A histidine on a helix of the target, a bacterial protein of the nuclear transport factor 2 family, anchors the site studied here. Its ring can both hydrogen-bond and lie against nonpolar side chains, and the same helix carries two glutamates. The binder is a nanobody, numbered sequentially rather than by an antibody scheme.

Target sequence: MPQLSAEQLVQGQLDAYNAHDLEGFLTFFSDDVRLYRPPATTPVLSGKAEFGHFYASERFNVPTLRAEVVKRMVAGNKVIDQELIFGLGEEPRQVMVVFEIKAGLIHGMWSFAADQEQG

Starting nanobody: QVQLVESGGGLVQAGGSLRLSCAASGAIKESNDMTWFRQAPGKEREFVAAVDFMNGITTYLPSVKGRFTISRDNAKNTVYLQMSSLKPEDTAVYYCGGRDLRRLFEFFEYDYWGQGTQVTVSS

The two are predicted to dock like this:
Amino acid sequence: MPQLSAEQLVQGQLDAYNAHDLEGFLTFFSDDVRLYRPPATTPVLSGKAEFGHFYASERFNVPTLRAEVVKRMVAGNKVIDQELIFGLGEEPRQVMVVFEIKAGLIHGMWSFAADQEQG
Amino acid sequence: QVQLVESGGGLVQAGGSLRLSCAASGAIKESNDMTWFRQAPGKEREFVAAVDFMNGITTYLPSVKGRFTISRDNAKNTVYLQMSSLKPEDTAVYYCGGRDLRRLFEFFEYDYWGQGTQVTVSS
């Protein structure tokens, strides 16, 4: 069947995320997927099983959880989303996520918090 | 200060069983997520098993599913890993990582790590 584009894969996982559909969400990721939080160079989540545990326990257990994409950039096998995540506190949390696609699946994620400069 | 202490490792023949414990001391009592990992020499750390603190749902690395059972004693802040049908490829240092669930994490970090317990499975 036709392979999904990088953008279609990233949109698919976002739709499943917003449906709180863990099984569907995980289908968009490779078995060896990695999540990084730069400047750290070691992954903070490694492998689909750990992804599943994290999202079940820290995200999809929150009934009001919802992510909105403010801006998206697509370049080849990379997608960058600026997101607002609702439901994790009184204020939405802003993150930037870089997704990398390999072999038709999301293989890597690099996540950046919207930190404030210290005043 | 929070400490995680793993115990129960050792040398066992293939097909054997071991039970690992991860006990938390200090202030991380009622809301901790404690997860088992392992690392063999020259390999990356590998997620093994977790139990969701709130709903009790368990998650396993596919290669150990059906052989390993994770359980949690909330009153003791202890997580157990019952390993059966052990194979030489299960040889690794087993680590417990913990998260403080009372802090709503935006980022995917473990707050606490133990020193690990060696499991060696001989053929």

All structures and outcomes here are computed, so each statement about binding is a prediction and not a measurement.

At the start, that histidine, H53, hydrogen-bonds to the binder's D33 and is surrounded by its F47, A50 and T59. Binder residues E44 and E109 form salt bridges with the target's R34 and R37, respectively, while D33 sits near the like charge of the target's E58. Each trial makes substitutions in the best design so far, called the baseline.

Trial 1 is A50->H/F107->D. The binder's A50, in CDR2, rests against the target's H53, and F107, in CDR3, against the target's R37. The pair is expected to lower affinity. The variant cannot be placed reliably on the target. Crowding at position 50 and loss of the ring at 107 are both plausible causes, and this trial cannot separate them.

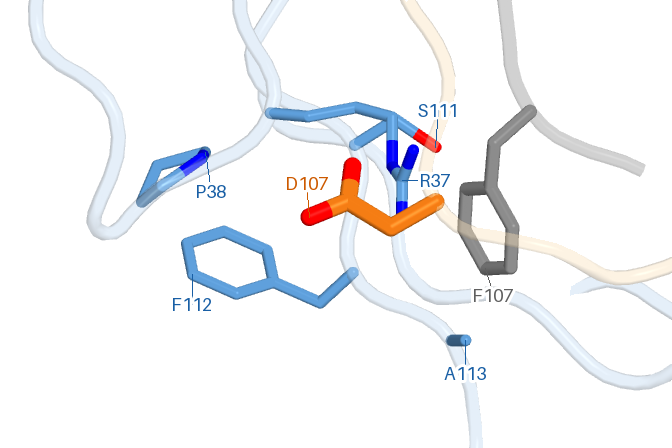
F107->D, laid onto the earlier design's pose near target R37, P38 and F112, with the old side chain gray, the new one orange and target residues blue. Dashes in these pictures mark polar contacts in a single prediction; some don't hold up in repeat predictions, and the text doesn't count them.

Trial 2, E106->R, reverses the charge of a CDR3 residue that grazes the target's R93. The prediction classes it as affinity-reducing. No dependable binding arrangement emerges. With both R93 and R37 nearby on the target, an added positive charge is probably repelled.

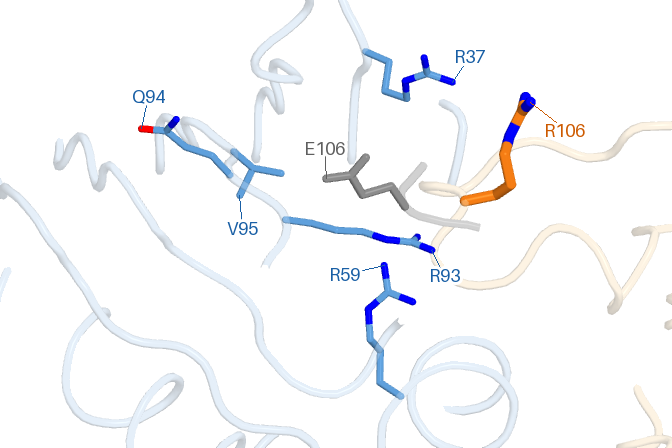
E106->R, laid onto the earlier design's pose near target R37, R59 and R93.

Trial 3 is D52->Y/L101->F. D52, in CDR2, brushes the target's A56 and S57, and L101, in CDR3, brushes its E58. Predicted binding after these substitutions is reduced. The binder's placement becomes uncertain, perhaps because one or both rings are too bulky to fit beside the helix.

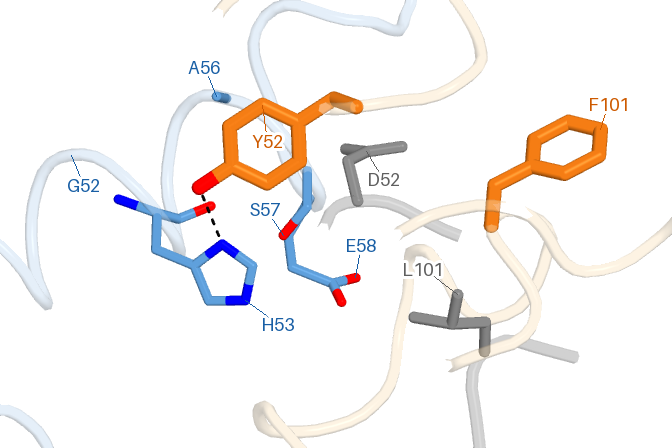
D52->Y/L101->F, with target H53, A56, S57 and E58.

Trial 4, F105->G, removes a CDR3 ring that makes only glancing contact with the target's R93. Given this substitution, the model would expect essentially unaltered binding, and the baseline stays. Glycine keeps the faint contact, which suggests that the ring contributes little.

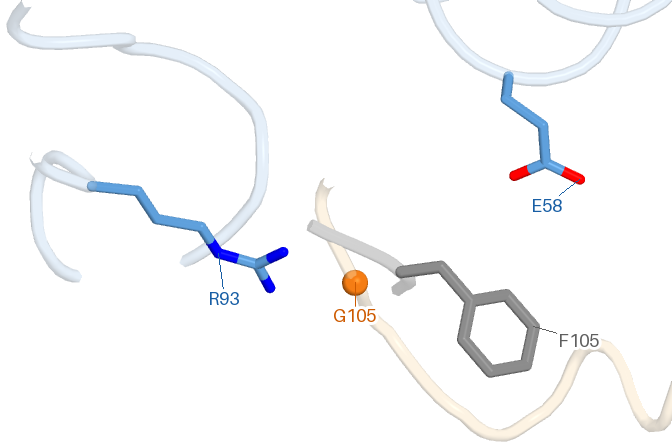
F105->G, with target E58 and R93.

Trial 5, E106->Y/F107->N, replaces the glutamate near the target's R93 and the phenylalanine against its R37. These substitutions are expected to weaken binding. The model finds no convincing complex. CDR3 gives up both a negative charge and a nonpolar contact beside target arginines, and either loss could matter.

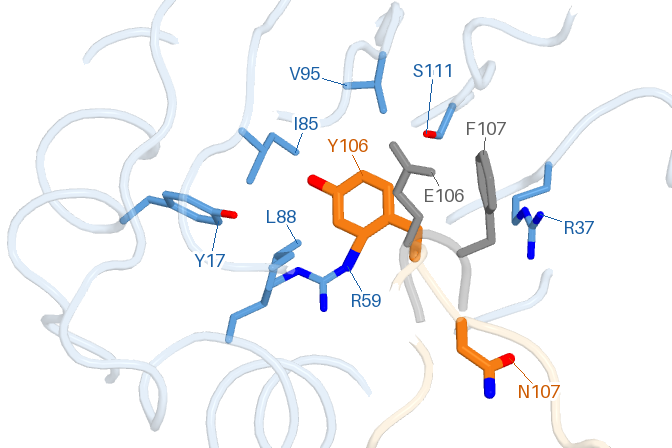
E106->Y/F107->N, with target residues including R37, R59 and V95.

Trial 6, F107->R, changes only the ring that lies against the target's R37. Its predicted effect is affinity-reducing. The variant has no well-defined position on the target. Arginine beside arginine is a likely source of repulsion, and nonpolar contact is sacrificed as well.

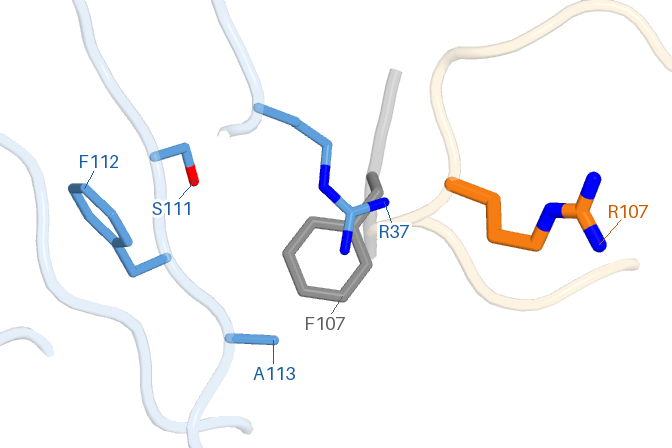
F107->R, with target R37, S111, F112 and A113.

Trial 7 is T59->D/Y110->W. T59, in CDR2, sits against the target's A49 and H53, while Y110, in CDR3, skims its E50. Modelled binding after the pair is reduced. No trustworthy new contacts can be read. The aspartate may be costly to shield from water against the helix, or the tryptophan may be too large.

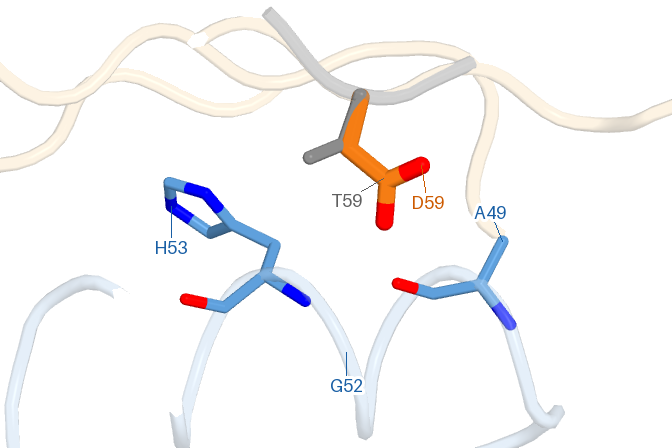
T59->D, laid onto the earlier design's pose near target A49, G52 and H53.

Trial 8, A50->L, enlarges the small side chain facing the target's H53. Given this substitution, the model would expect diminished binding. It cannot settle on a bound arrangement. Leucine is nonpolar like alanine, so the likely difficulty is lack of room.

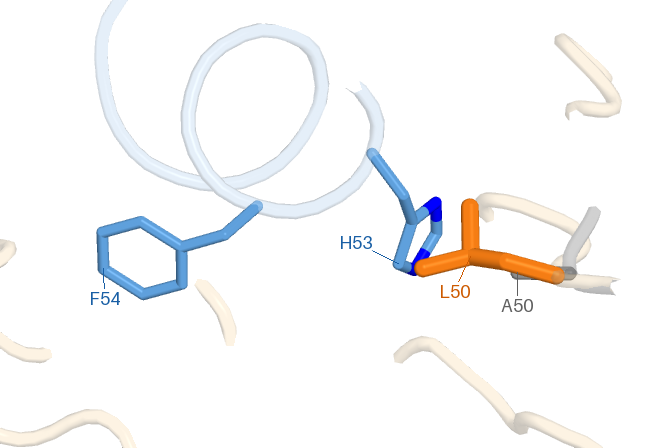
A50->L, laid onto the earlier design's pose near target H53 and F54.

Trial 9, A50->P, puts proline in place of the same alanine against the target's H53. It is expected to lower affinity. The complex is again poorly defined. Proline adds some bulk and removes a backbone hydrogen-bond donor, which may distort the binder's strand. Together, the variants at this position suggest a snug fit that tolerates little change in shape.

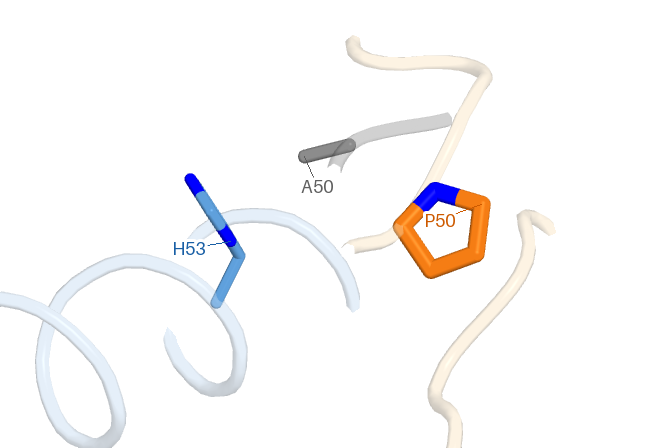
A50->P, laid onto the earlier design's pose near target H53.

Trial 10, R99->I, replaces a CDR3 arginine in light contact with the target's F54 and E58. The computed verdict is affinity-reducing. The binder no longer docks convincingly. Such light contacts hardly explain this, but the positive charge may help offset the target's acidic E50 and E58.

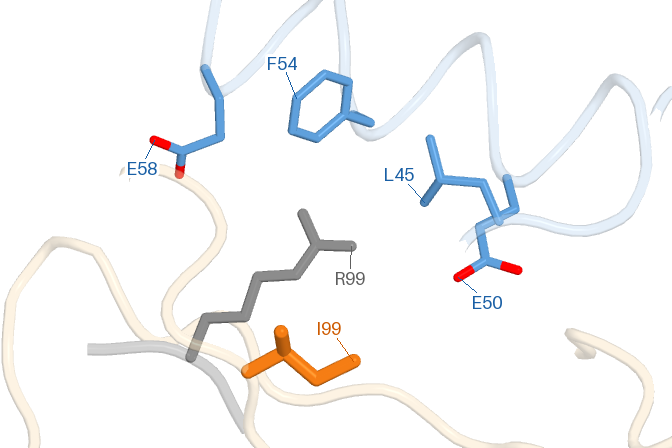
R99->I, with target L45, E50, F54 and E58.

Trial 11, F105->L, returns to the ring that grazes the target's R93. Predicted binding after this substitution is about the same, so it is not kept. Leucine brushes the target's R59 as well as R93. With glycine also tolerated, this position appears to be peripheral.

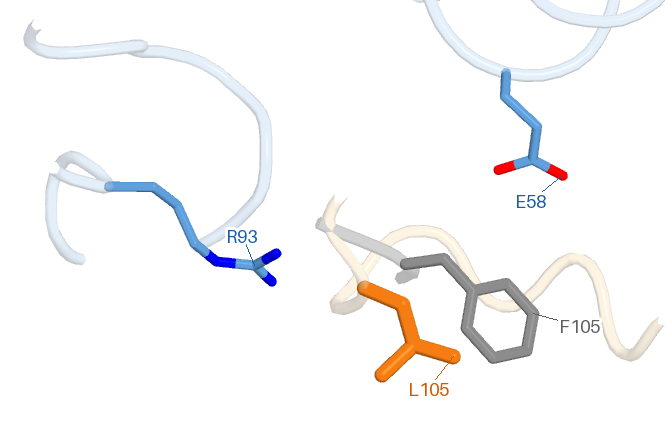
F105->L, with target E58 and R93.

Trial 12 is D52->N/L104->G. D52 lightly touches the target's A56 and S57, and L104, in CDR3, has no persistent contact. Given this pair, the model would expect greatly improved binding, and the variant becomes the baseline. N52 now lies against the target's S57 and hydrogen-bonds to its E58, while G104 grazes its R93.

The whole binder also shifts. Its N55 gains a hydrogen bond to the backbone of target S57, its I57 meets target A56, and its T59 hydrogen-bonds to target H53, although its F47 leaves that histidine. Asparagine plausibly helps by offering E58 a hydrogen-bond donor in place of a like charge, and glycine may let CDR3 relax. Neither substitution is tested alone, so the gain belongs to the pair.

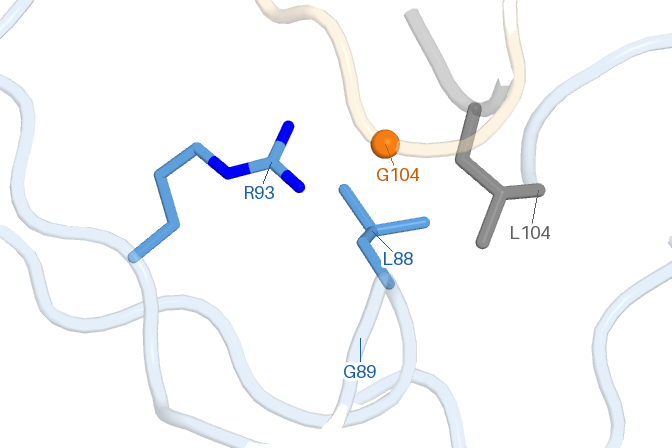
L104->G, with target L88, G89 and R93.

Trial 13 is F107->I. In the new baseline, this phenylalanine only skims the target's R37. The substitution is expected to leave affinity roughly intact and is not carried forward. Isoleucine nestles against the target's V44, L45 and F54, and the binder shifts again. Its F105 reaches target L88 and its E109 hydrogen-bonds to target T42, but its F37 loses target E50. These gains and losses seem to cancel.

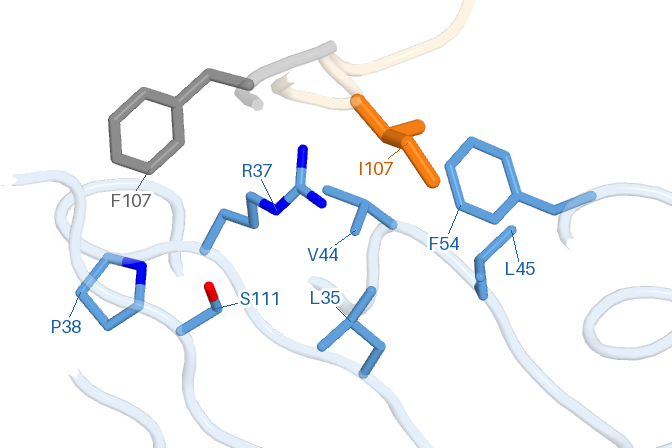
F107->I, with target residues including R37, V44, L45 and F54.

Trial 14, I57->N, replaces a CDR2 side chain that rests on the target's A56 and S57. The prediction marks it as affinity-reducing, and the baseline stays. The asparagine makes only faint contact with the target's H53. The binder's N52 gains a hydrogen bond to target S57 and its T59 meets target A49, but its N55 loses the bond to the target backbone. Isoleucine's nonpolar contact probably helps hold CDR2 against the helix.

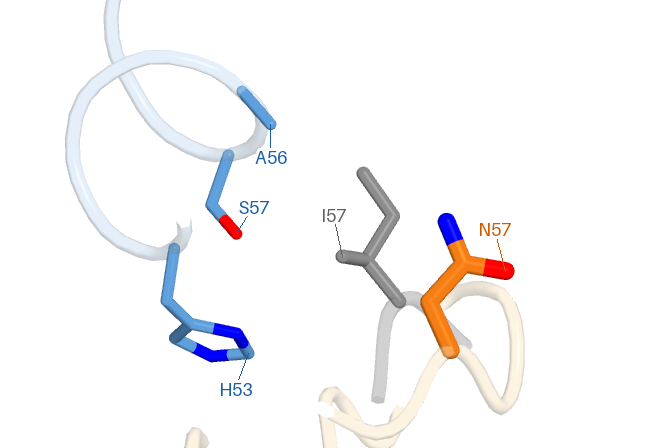
I57->N, with target H53, A56 and S57.

Trial 15, M54->R, changes a CDR2 methionine with no lasting target contact. Predicted binding after this substitution is improved, and the variant becomes the baseline. R54 forms a salt bridge with the target's E58. Its long, positive side chain likely turns an unused position into a partner for that glutamate.

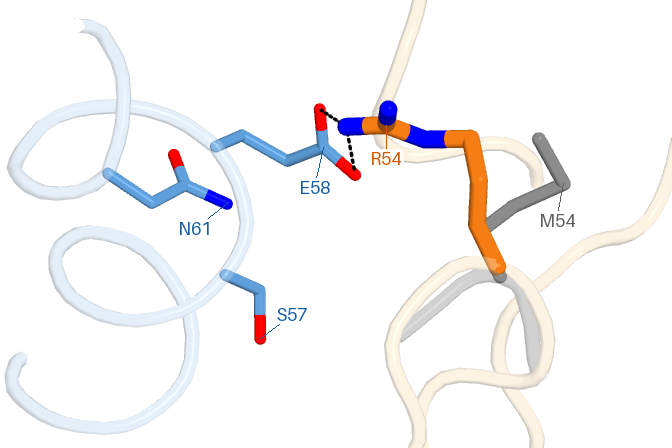
M54->R, with target S57, E58 and N61.

The best design overall therefore carries D52->N/M54->R/L104->G. It is predicted to bind far better than the starting nanobody, although its modelled interface is only moderately certain.

Final nanobody: QVQLVESGGGLVQAGGSLRLSCAASGAIKESNDMTWFRQAPGKEREFVAAVNFRNGITTYLPSVKGRFTISRDNAKNTVYLQMSSLKPEDTAVYYCGGRDLRRGFEFFEYDYWGQGTQVTVSS

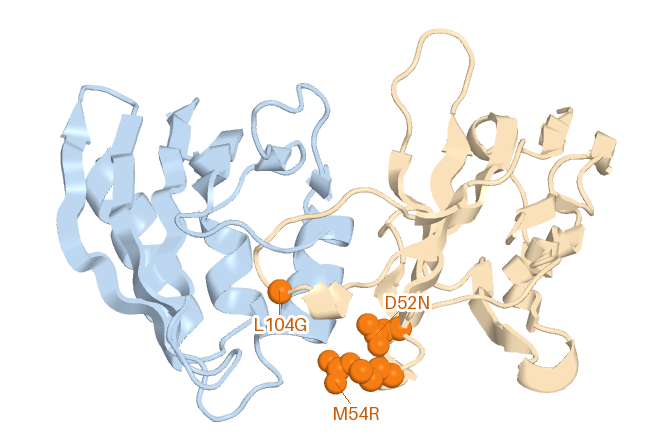
The final complex, with the target pale blue, the binder pale orange and the side chains that differ from the start shown as orange spheres.

The predictions favor a binder that fits closely along the target's helix from A49 to E58. The target's H53 takes hydrogen bonds from the binder's D33 and T59, with a small residue, A50, against it. The target's E58 suits a neutral donor and a positive charge, supplied by N52 and R54. Beside them, the binder's N55 bonds to the backbone of target S57, and its nonpolar I57 covers target A56. Framework residues F37 and F47 add aromatic contact at the start of the helix, and L101 lies against the target's F54 and E58.

Elsewhere, the favored pattern is opposite charges. In the final model, the binder's R99 pairs with the target's E50 and hydrogen-bonds to the backbone of its V44, while the binder's E44 and E106 pair with the target's R34 and R37, respectively. Binder position 105 is permissive, and 107 accepts phenylalanine or isoleucine in the shifted arrangement. The binder changes to avoid are bulk or proline at 50, asparagine in place of the nonpolar side chain at 57, loss of the arginine at 99, and positive charge at 106 or 107, beside the target's own arginines.